Minibinder design against a Kribbella DUF4031 protein

The target is a DUF4031 domain-containing protein from Kribbella, or possibly one domain of it.

Target sequence: MTVYVDDMRRQVRPGSERWSHLFATTTRELDEFAAMLGQARDLIEDEGGVHEHYLISDAERRIALACGAVNLSYPRGVALLLATRRRRVTPAADKENGR

The site on the target spans a loop from M8 to S16, a patch of strand and loop residues including W19, H21, H51 and H53, and Y74 with the following helix, P75 to R87. The binder is a 94-residue minibinder that meets this surface with two helices, mainly the second.

Starting binder: MEELFELIDFYFETFLDNLSDVLEEEEFSEGDRFKLLDILFMMFLDIYVEIIENDITEDELEKLWKDFVKKAKKLYKKAKKKAEKRKRKKKRKR

The predicted pose of the binder on its target:
Amino acid sequence: MTVYVDDMRRQVRPGSERWSHLFATTTRELDEFAAMLGQARDLIEDEGGVHEHYLISDAERRIALACGAVNLSYPRGVALLLATRRRRVTPAADKENGR
Amino acid sequence: MEELFELIDFYFETFLDNLSDVLEEEEFSEGDRFKLLDILFMMFLDIYVEIIENDITEDELEKLWKDFVKKAKKLYKKAKKKAEKRKRKKKRKR
């Protein structure tokens, strides 16, 4: 089981809450970990899709890391994870040159 | 590849700065603002994935960015309508 947090930590205005993202290998793992952090299941975004995640606060992010979540850099590390998800969700497309 | 990452980072940050000014003027709640922004963060990541996976040209990147802006404007309008409906119900908080 692998759960990830990114390090986006963006606030919408100075002094507001900083937000990042929680991802996991499967929806079940994500939901179980998010529930441990106190997230309601209906807060999941893009369930079953490529962008499946929860939004997490800095406090939740710190707890997640303490509980073994793996840090991903935003946006590069997250993009690598999502590229893997796209291959599993999207049927293999012809990527040969010579379109 | 690094040049394309730098270019798209610049486009996105410039876009977010402009959007933040708009969202402040429109009096979006913090939750409504961040909900809209999170969708945009995910759309931005899709462009990063395209750069990583498909060895795109600068011209293809420009097309992806134009599509991003078009979709972002539609999402903004939709989010604005939802924010106005919440004001009418008010009472809320939730």

The structures and binding effects described here are computed predictions, not experimental findings. All mutations are in the binder, and each mutant is made from and compared with the reference, the best design so far.

The first mutant carries F5W, E30L and Y48L, and its predicted binding is about level with the start. W5 rests against target R76 as the phenylalanine did, and L30 settles on target V12 and R13, which the glutamate only grazed. L48 keeps target P75 and A79 but no longer reaches R76. The gains and losses may cancel, and the starting design remains the reference.

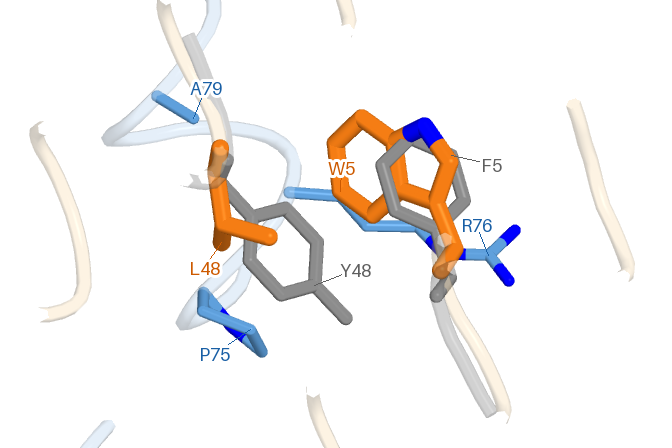
Y48L and F5W beside target P75, R76 and A79, with old side chains in gray, new ones in orange and target residues in blue. The close-ups each come from a single predicted structure, whose polar contacts are dashed; the description keeps to bonds found in a majority of the models.

With S20Q, F41S and Y48I, the binder's predicted hold on the target tightens. In the second helix, F41 lay against target M8, R10 and H21, whereas S41 hydrogen bonds to H21 and makes a backbone hydrogen bond with target Y74. A small polar residue may suit this partly polar spot, though its effect is not isolated. I48 keeps target P75 and A79, and Q20 only brushes the target loop. All three mutations are carried forward.

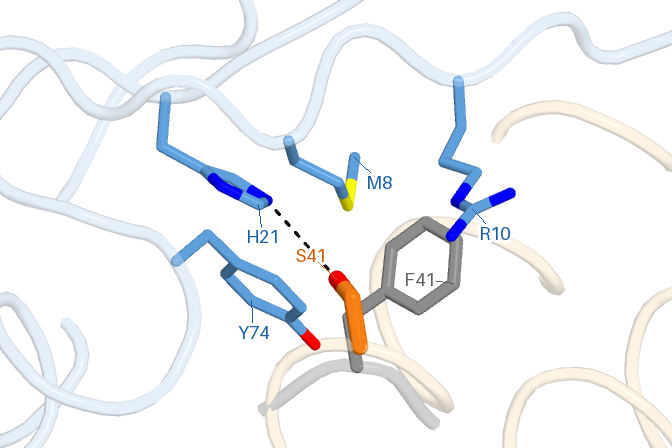
F41S with target M8, R10, H21 and Y74.

When you put L16M into the first helix, predicted affinity falls. Both side chains lie against target R10, so the local contact does not explain the drop. Elsewhere, binder E2 loses its salt bridge to target R76 and binder F44 leaves target Y74, which may reflect a shift in how the binder sits. L16 stays.

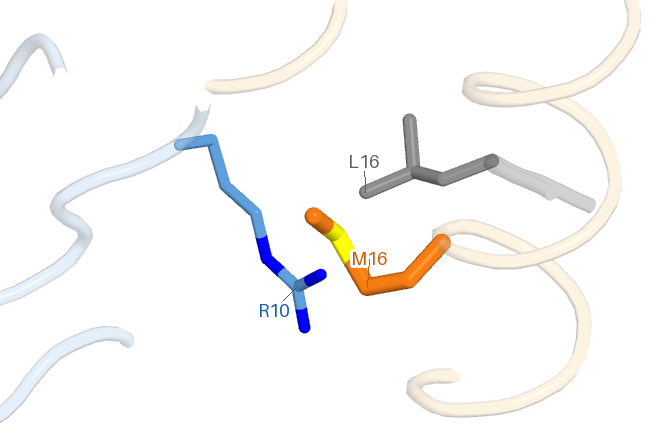
L16M next to target R10.

For I52Y, modelled binding deteriorates relative to the reference. The tyrosine, late in the second helix, keeps the isoleucine's contacts with target A79 and L80 and adds a hydrogen bond to the backbone of target R76. However, binder E13 loses its salt bridge to target R10, and binder F44 parts from target Y74. Accommodating the ring may cost more than the new bond returns, and I52 is kept.

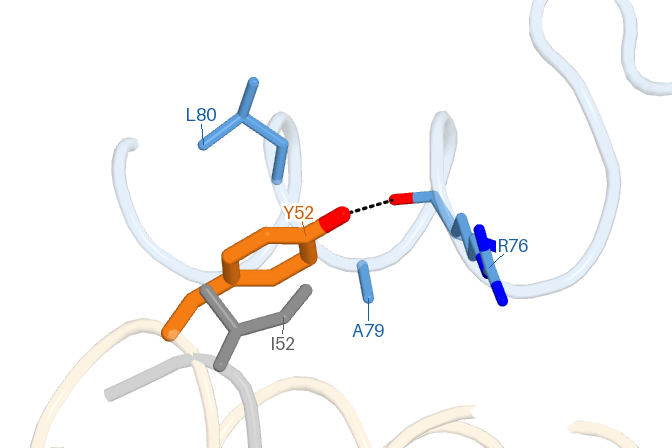
I52Y with target R76, A79 and L80.

The predicted verdict on L16Q, L45V and V49R is that binding stays about steady. Q16 trades packing on target R10 for a backbone hydrogen bond, and the shorter V45 touches target A79 in place of L82. R49 reaches target L82 but brings a positive charge near target R86. New packing and lost salt bridges along the first helix may offset each other. The reference stands.

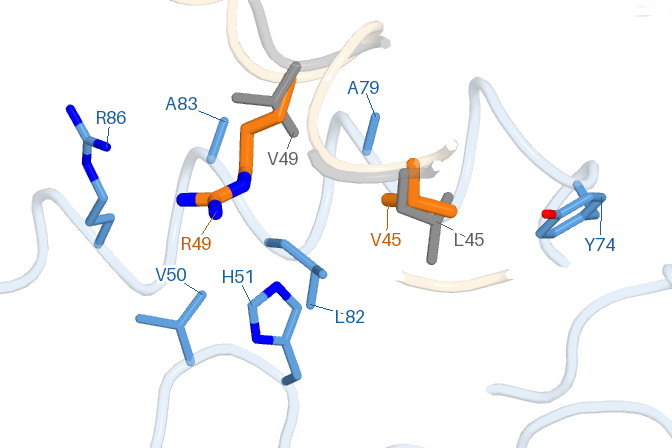
L45V and V49R among target Y74, A79, L82, A83 and R86.

With E24I, E30T and M42Q, the computed hold on the target loosens. I24 gives up the glutamate's contact with target P14, and T30 loses the salt bridge to target R13. Q42 stays against target H51 and H53, with hydrogen bonds to target H21 and, through the backbone, H51. These bonds apparently do not make up for the weaker grip on the loop, although no single mutation can be blamed. None is kept.

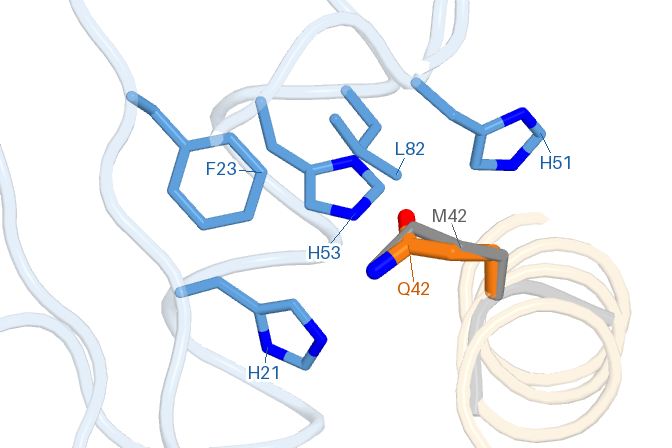
M42Q with target H21, F23, H51, H53 and L82.

When you put F44Y into the second helix, predicted affinity holds about level. Either ring lies on target Y74 and P75, and the added hydroxyl finds no hydrogen bond partner on the target. The ring itself seems to be what this spot uses, and F44 remains.

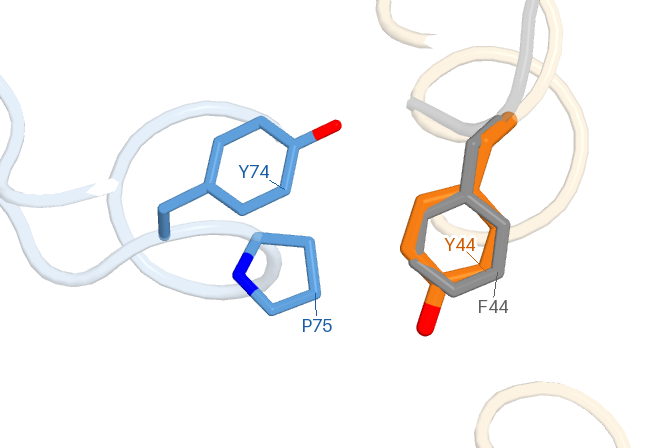
F44Y against target Y74 and P75.

For K35L with S41G, modelled binding is essentially unchanged from the reference. L35 cannot form the lysine's salt bridge to target E45, and G41 loses the serine's hydrogen bonds to target H21 and Y74. Binder D38 picks up a bond to H21, which may compensate. The result suggests that smallness at binder position 41 may matter more than the hydroxyl. Neither mutation is adopted.

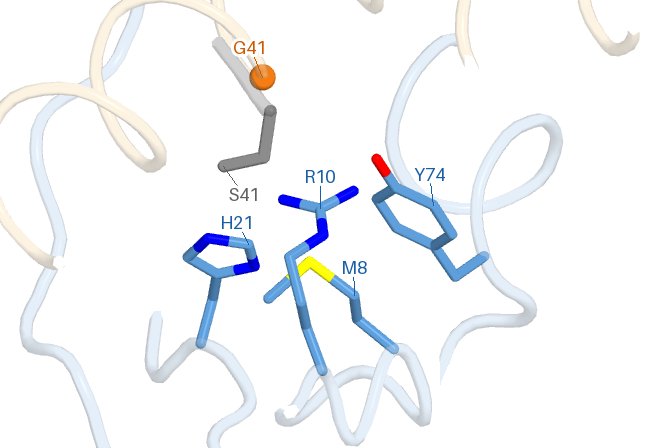
S41G with target M8, R10, H21 and Y74.

The verdict on I48K is weaker predicted binding. The isoleucine covers target P75 and A79, while the lysine touches only P75. This part of the target helix is nonpolar and lies beside target R76, so a flexible, positively charged side chain is probably a poor match. I48 is retained.

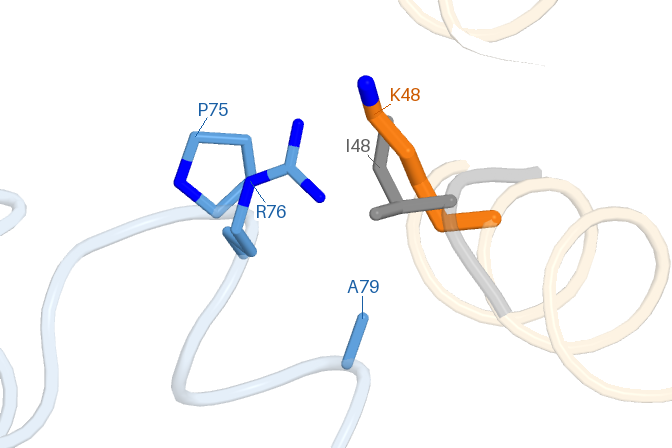
I48K beside target P75, R76 and A79.

With F5R, Q20E and R33S, the binder's modelled grip loosens. E20 gains a salt bridge to target R10, and S33 keeps target V12 while removing a positive charge near target R13. But R5 sets its own charge against target R76, where the phenylalanine had packed, and binder E2 loses its bridge to that arginine. Repulsion there plausibly outweighs the gains, and the mutant is set aside.

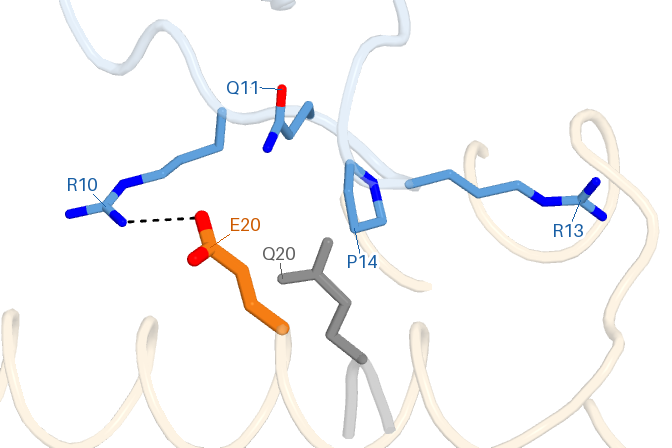
Q20E near target R10, Q11, R13 and P14.

When you put M42F and L45I into the binder, expected affinity drops. F42 keeps the methionine's contacts with target H21, H51 and H53 and adds target F23 and L82. One turn along, I45 gains target A79 but loses the leucine's contacts with target P75 and L82. Isoleucine branches closer to the backbone and may fit less well, or the new side chains may crowd each other. The reference is unchanged.

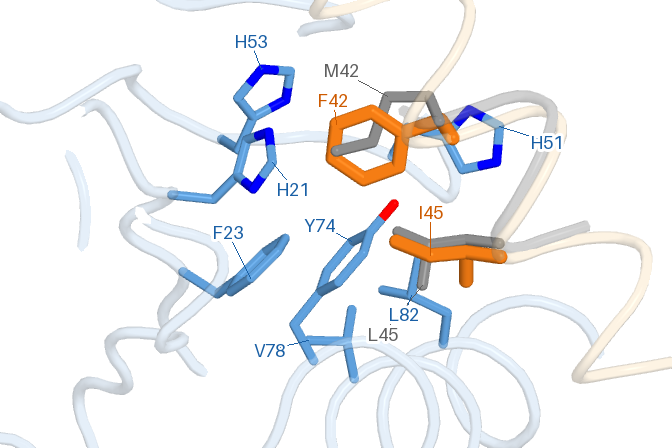
L45I and M42F with target H21, F23, H51, H53, Y74, V78 and L82.

For F5L, R33Y and K35P, computed binding falls below the reference. L5 still meets target R76 and Y33 still meets target V12, but P35 loses the salt bridge to target E45. The mutant containing K35L lost that bridge with little net effect, so a likelier cause is proline disturbing the second helix, as it lacks the backbone NH that helices rely on. All three mutations are dropped.

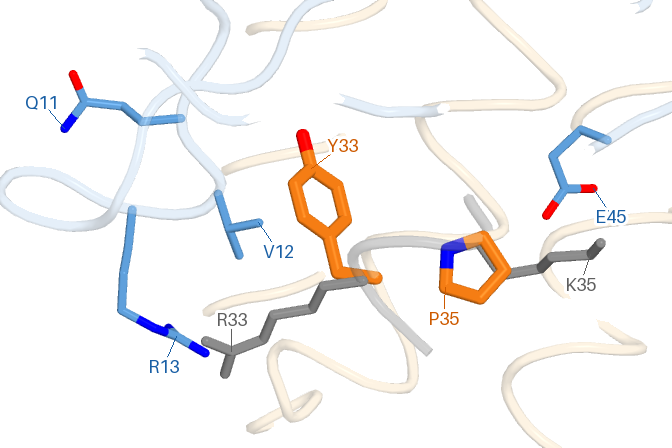
R33Y and K35P with target Q11, V12, R13 and E45.

The verdict on F34I is improved predicted binding. Early in the second helix, the isoleucine touches target V12 and W19 just as the phenylalanine did, so its own contacts do not explain the gain. The smaller side chain may let the first helix settle differently: binder I8, F12 and L23 now meet target R76, P75 and V12 respectively, although binder E2 and E13 lose their salt bridges. F34I joins the reference.

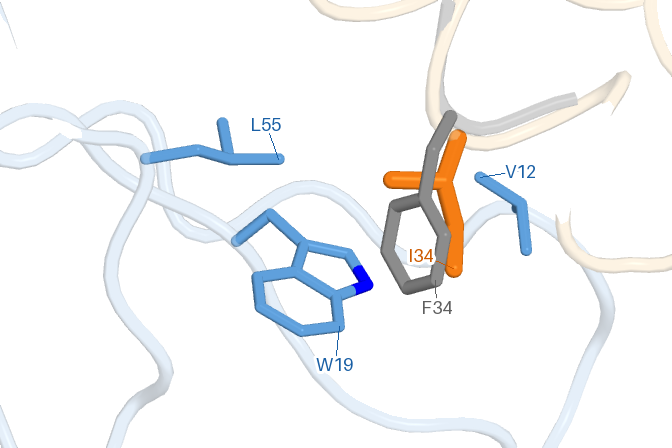
F34I with target V12, W19 and L55.

With M42H, the predicted hold on the target is much the same. Like the methionine, the histidine sits against target H21, F23, H51 and H53, and it adds hydrogen bonds to the histidines among them. Burying a polar ring means stripping away its water, which may consume what those bonds provide. The mutation is not carried forward.

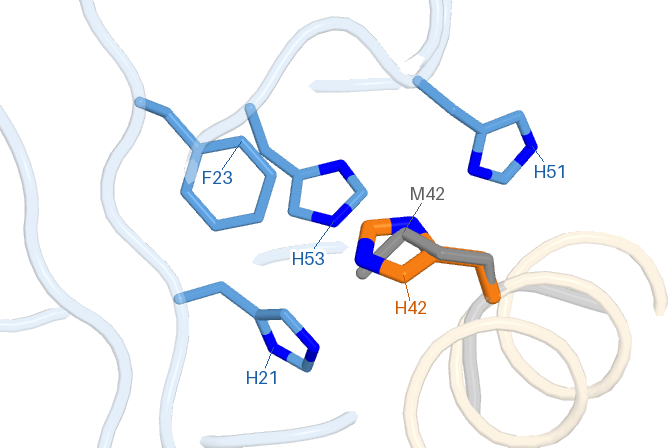
M42H among target H21, F23, H51 and H53.

When you put I34Y and I52Y into the binder, modelled affinity declines. Y34 keeps target W19 but loses target V12, while Y52 adds target R76 to the isoleucine's contacts with A79 and L80. The result agrees with the single mutants at these positions, where isoleucine was predicted to do better than an aromatic ring. Both isoleucines stay.

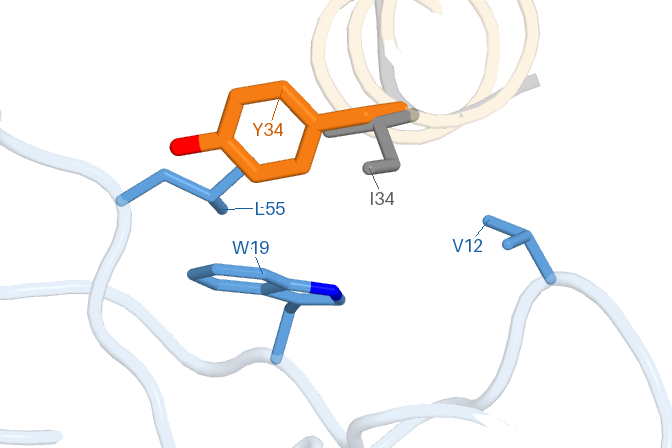
I34Y with target V12, W19 and L55.

For L23M with M42F, predicted binding improves on the reference. M23 loses the leucine's contact with target V12 and finds no lasting replacement. F42 keeps target H21, F23, H51 and H53 and extends to target L82, and binder E2 and E13 regain their salt bridges. Fuller packing by the ring is a plausible cause, but M42F was also in a mutant predicted to bind more weakly. Any benefit may therefore depend on having L45, I34 or M23 in the binder. Both mutations are kept.

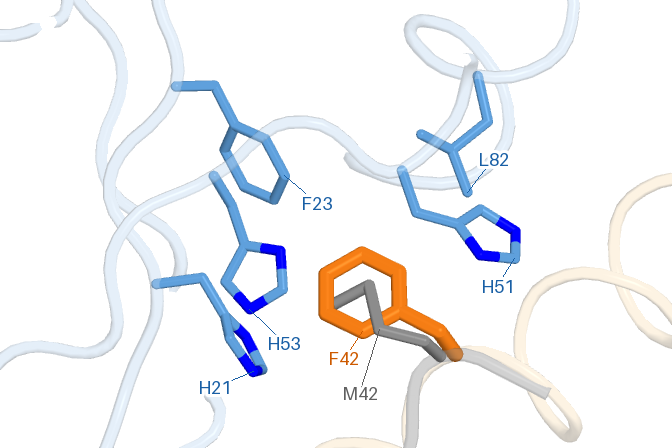
M42F among target H21, F23, H51, H53 and L82.

The best design overall combines S20Q, L23M, F34I, F41S, M42F and Y48I. It is predicted to bind far better than the start, and its interface is modelled with confidence.

Final binder: MEELFELIDFYFETFLDNLQDVMEEEEFSEGDRIKLLDILSFMFLDIIVEIIENDITEDELEKLWKDFVKKAKKLYKKAKKKAEKRKRKKKRKR

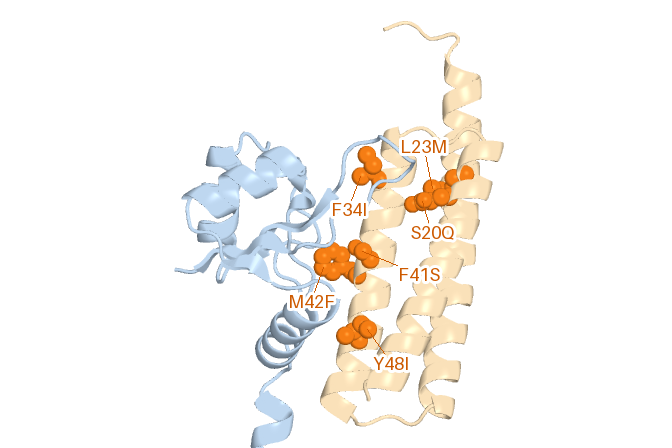
The whole final complex, with the target in pale blue, the binder in pale orange and side chains that differ from the start as orange spheres.

The predictions favor a binder whose second helix carries the interface with closely sized, mostly nonpolar side chains. They prefer isoleucine to an aromatic ring at binder position 34, against target V12 and W19, and at position 52, against target L80. Position 48 suits a nonpolar residue over target P75 and A79, and position 44 accepts phenylalanine or tyrosine. Less certainly, since these changes came in combination, they favor a small residue at 41 and phenylalanine at 42 among the target's histidines, with leucine kept at 45.

Around this core, the favored design has binder D38 and D46 hydrogen bonding to the target's histidines, and binder E2, E13, E30, E50 and E53 pairing with target R76, R10, R13, R86 and R87 respectively. The predictions argue against lysine at binder position 48, methionine at 16 and tyrosine at 52, and probably against arginine at 5 and proline within the second helix. Extra hydrogen bonds alone do not reliably improve predicted binding.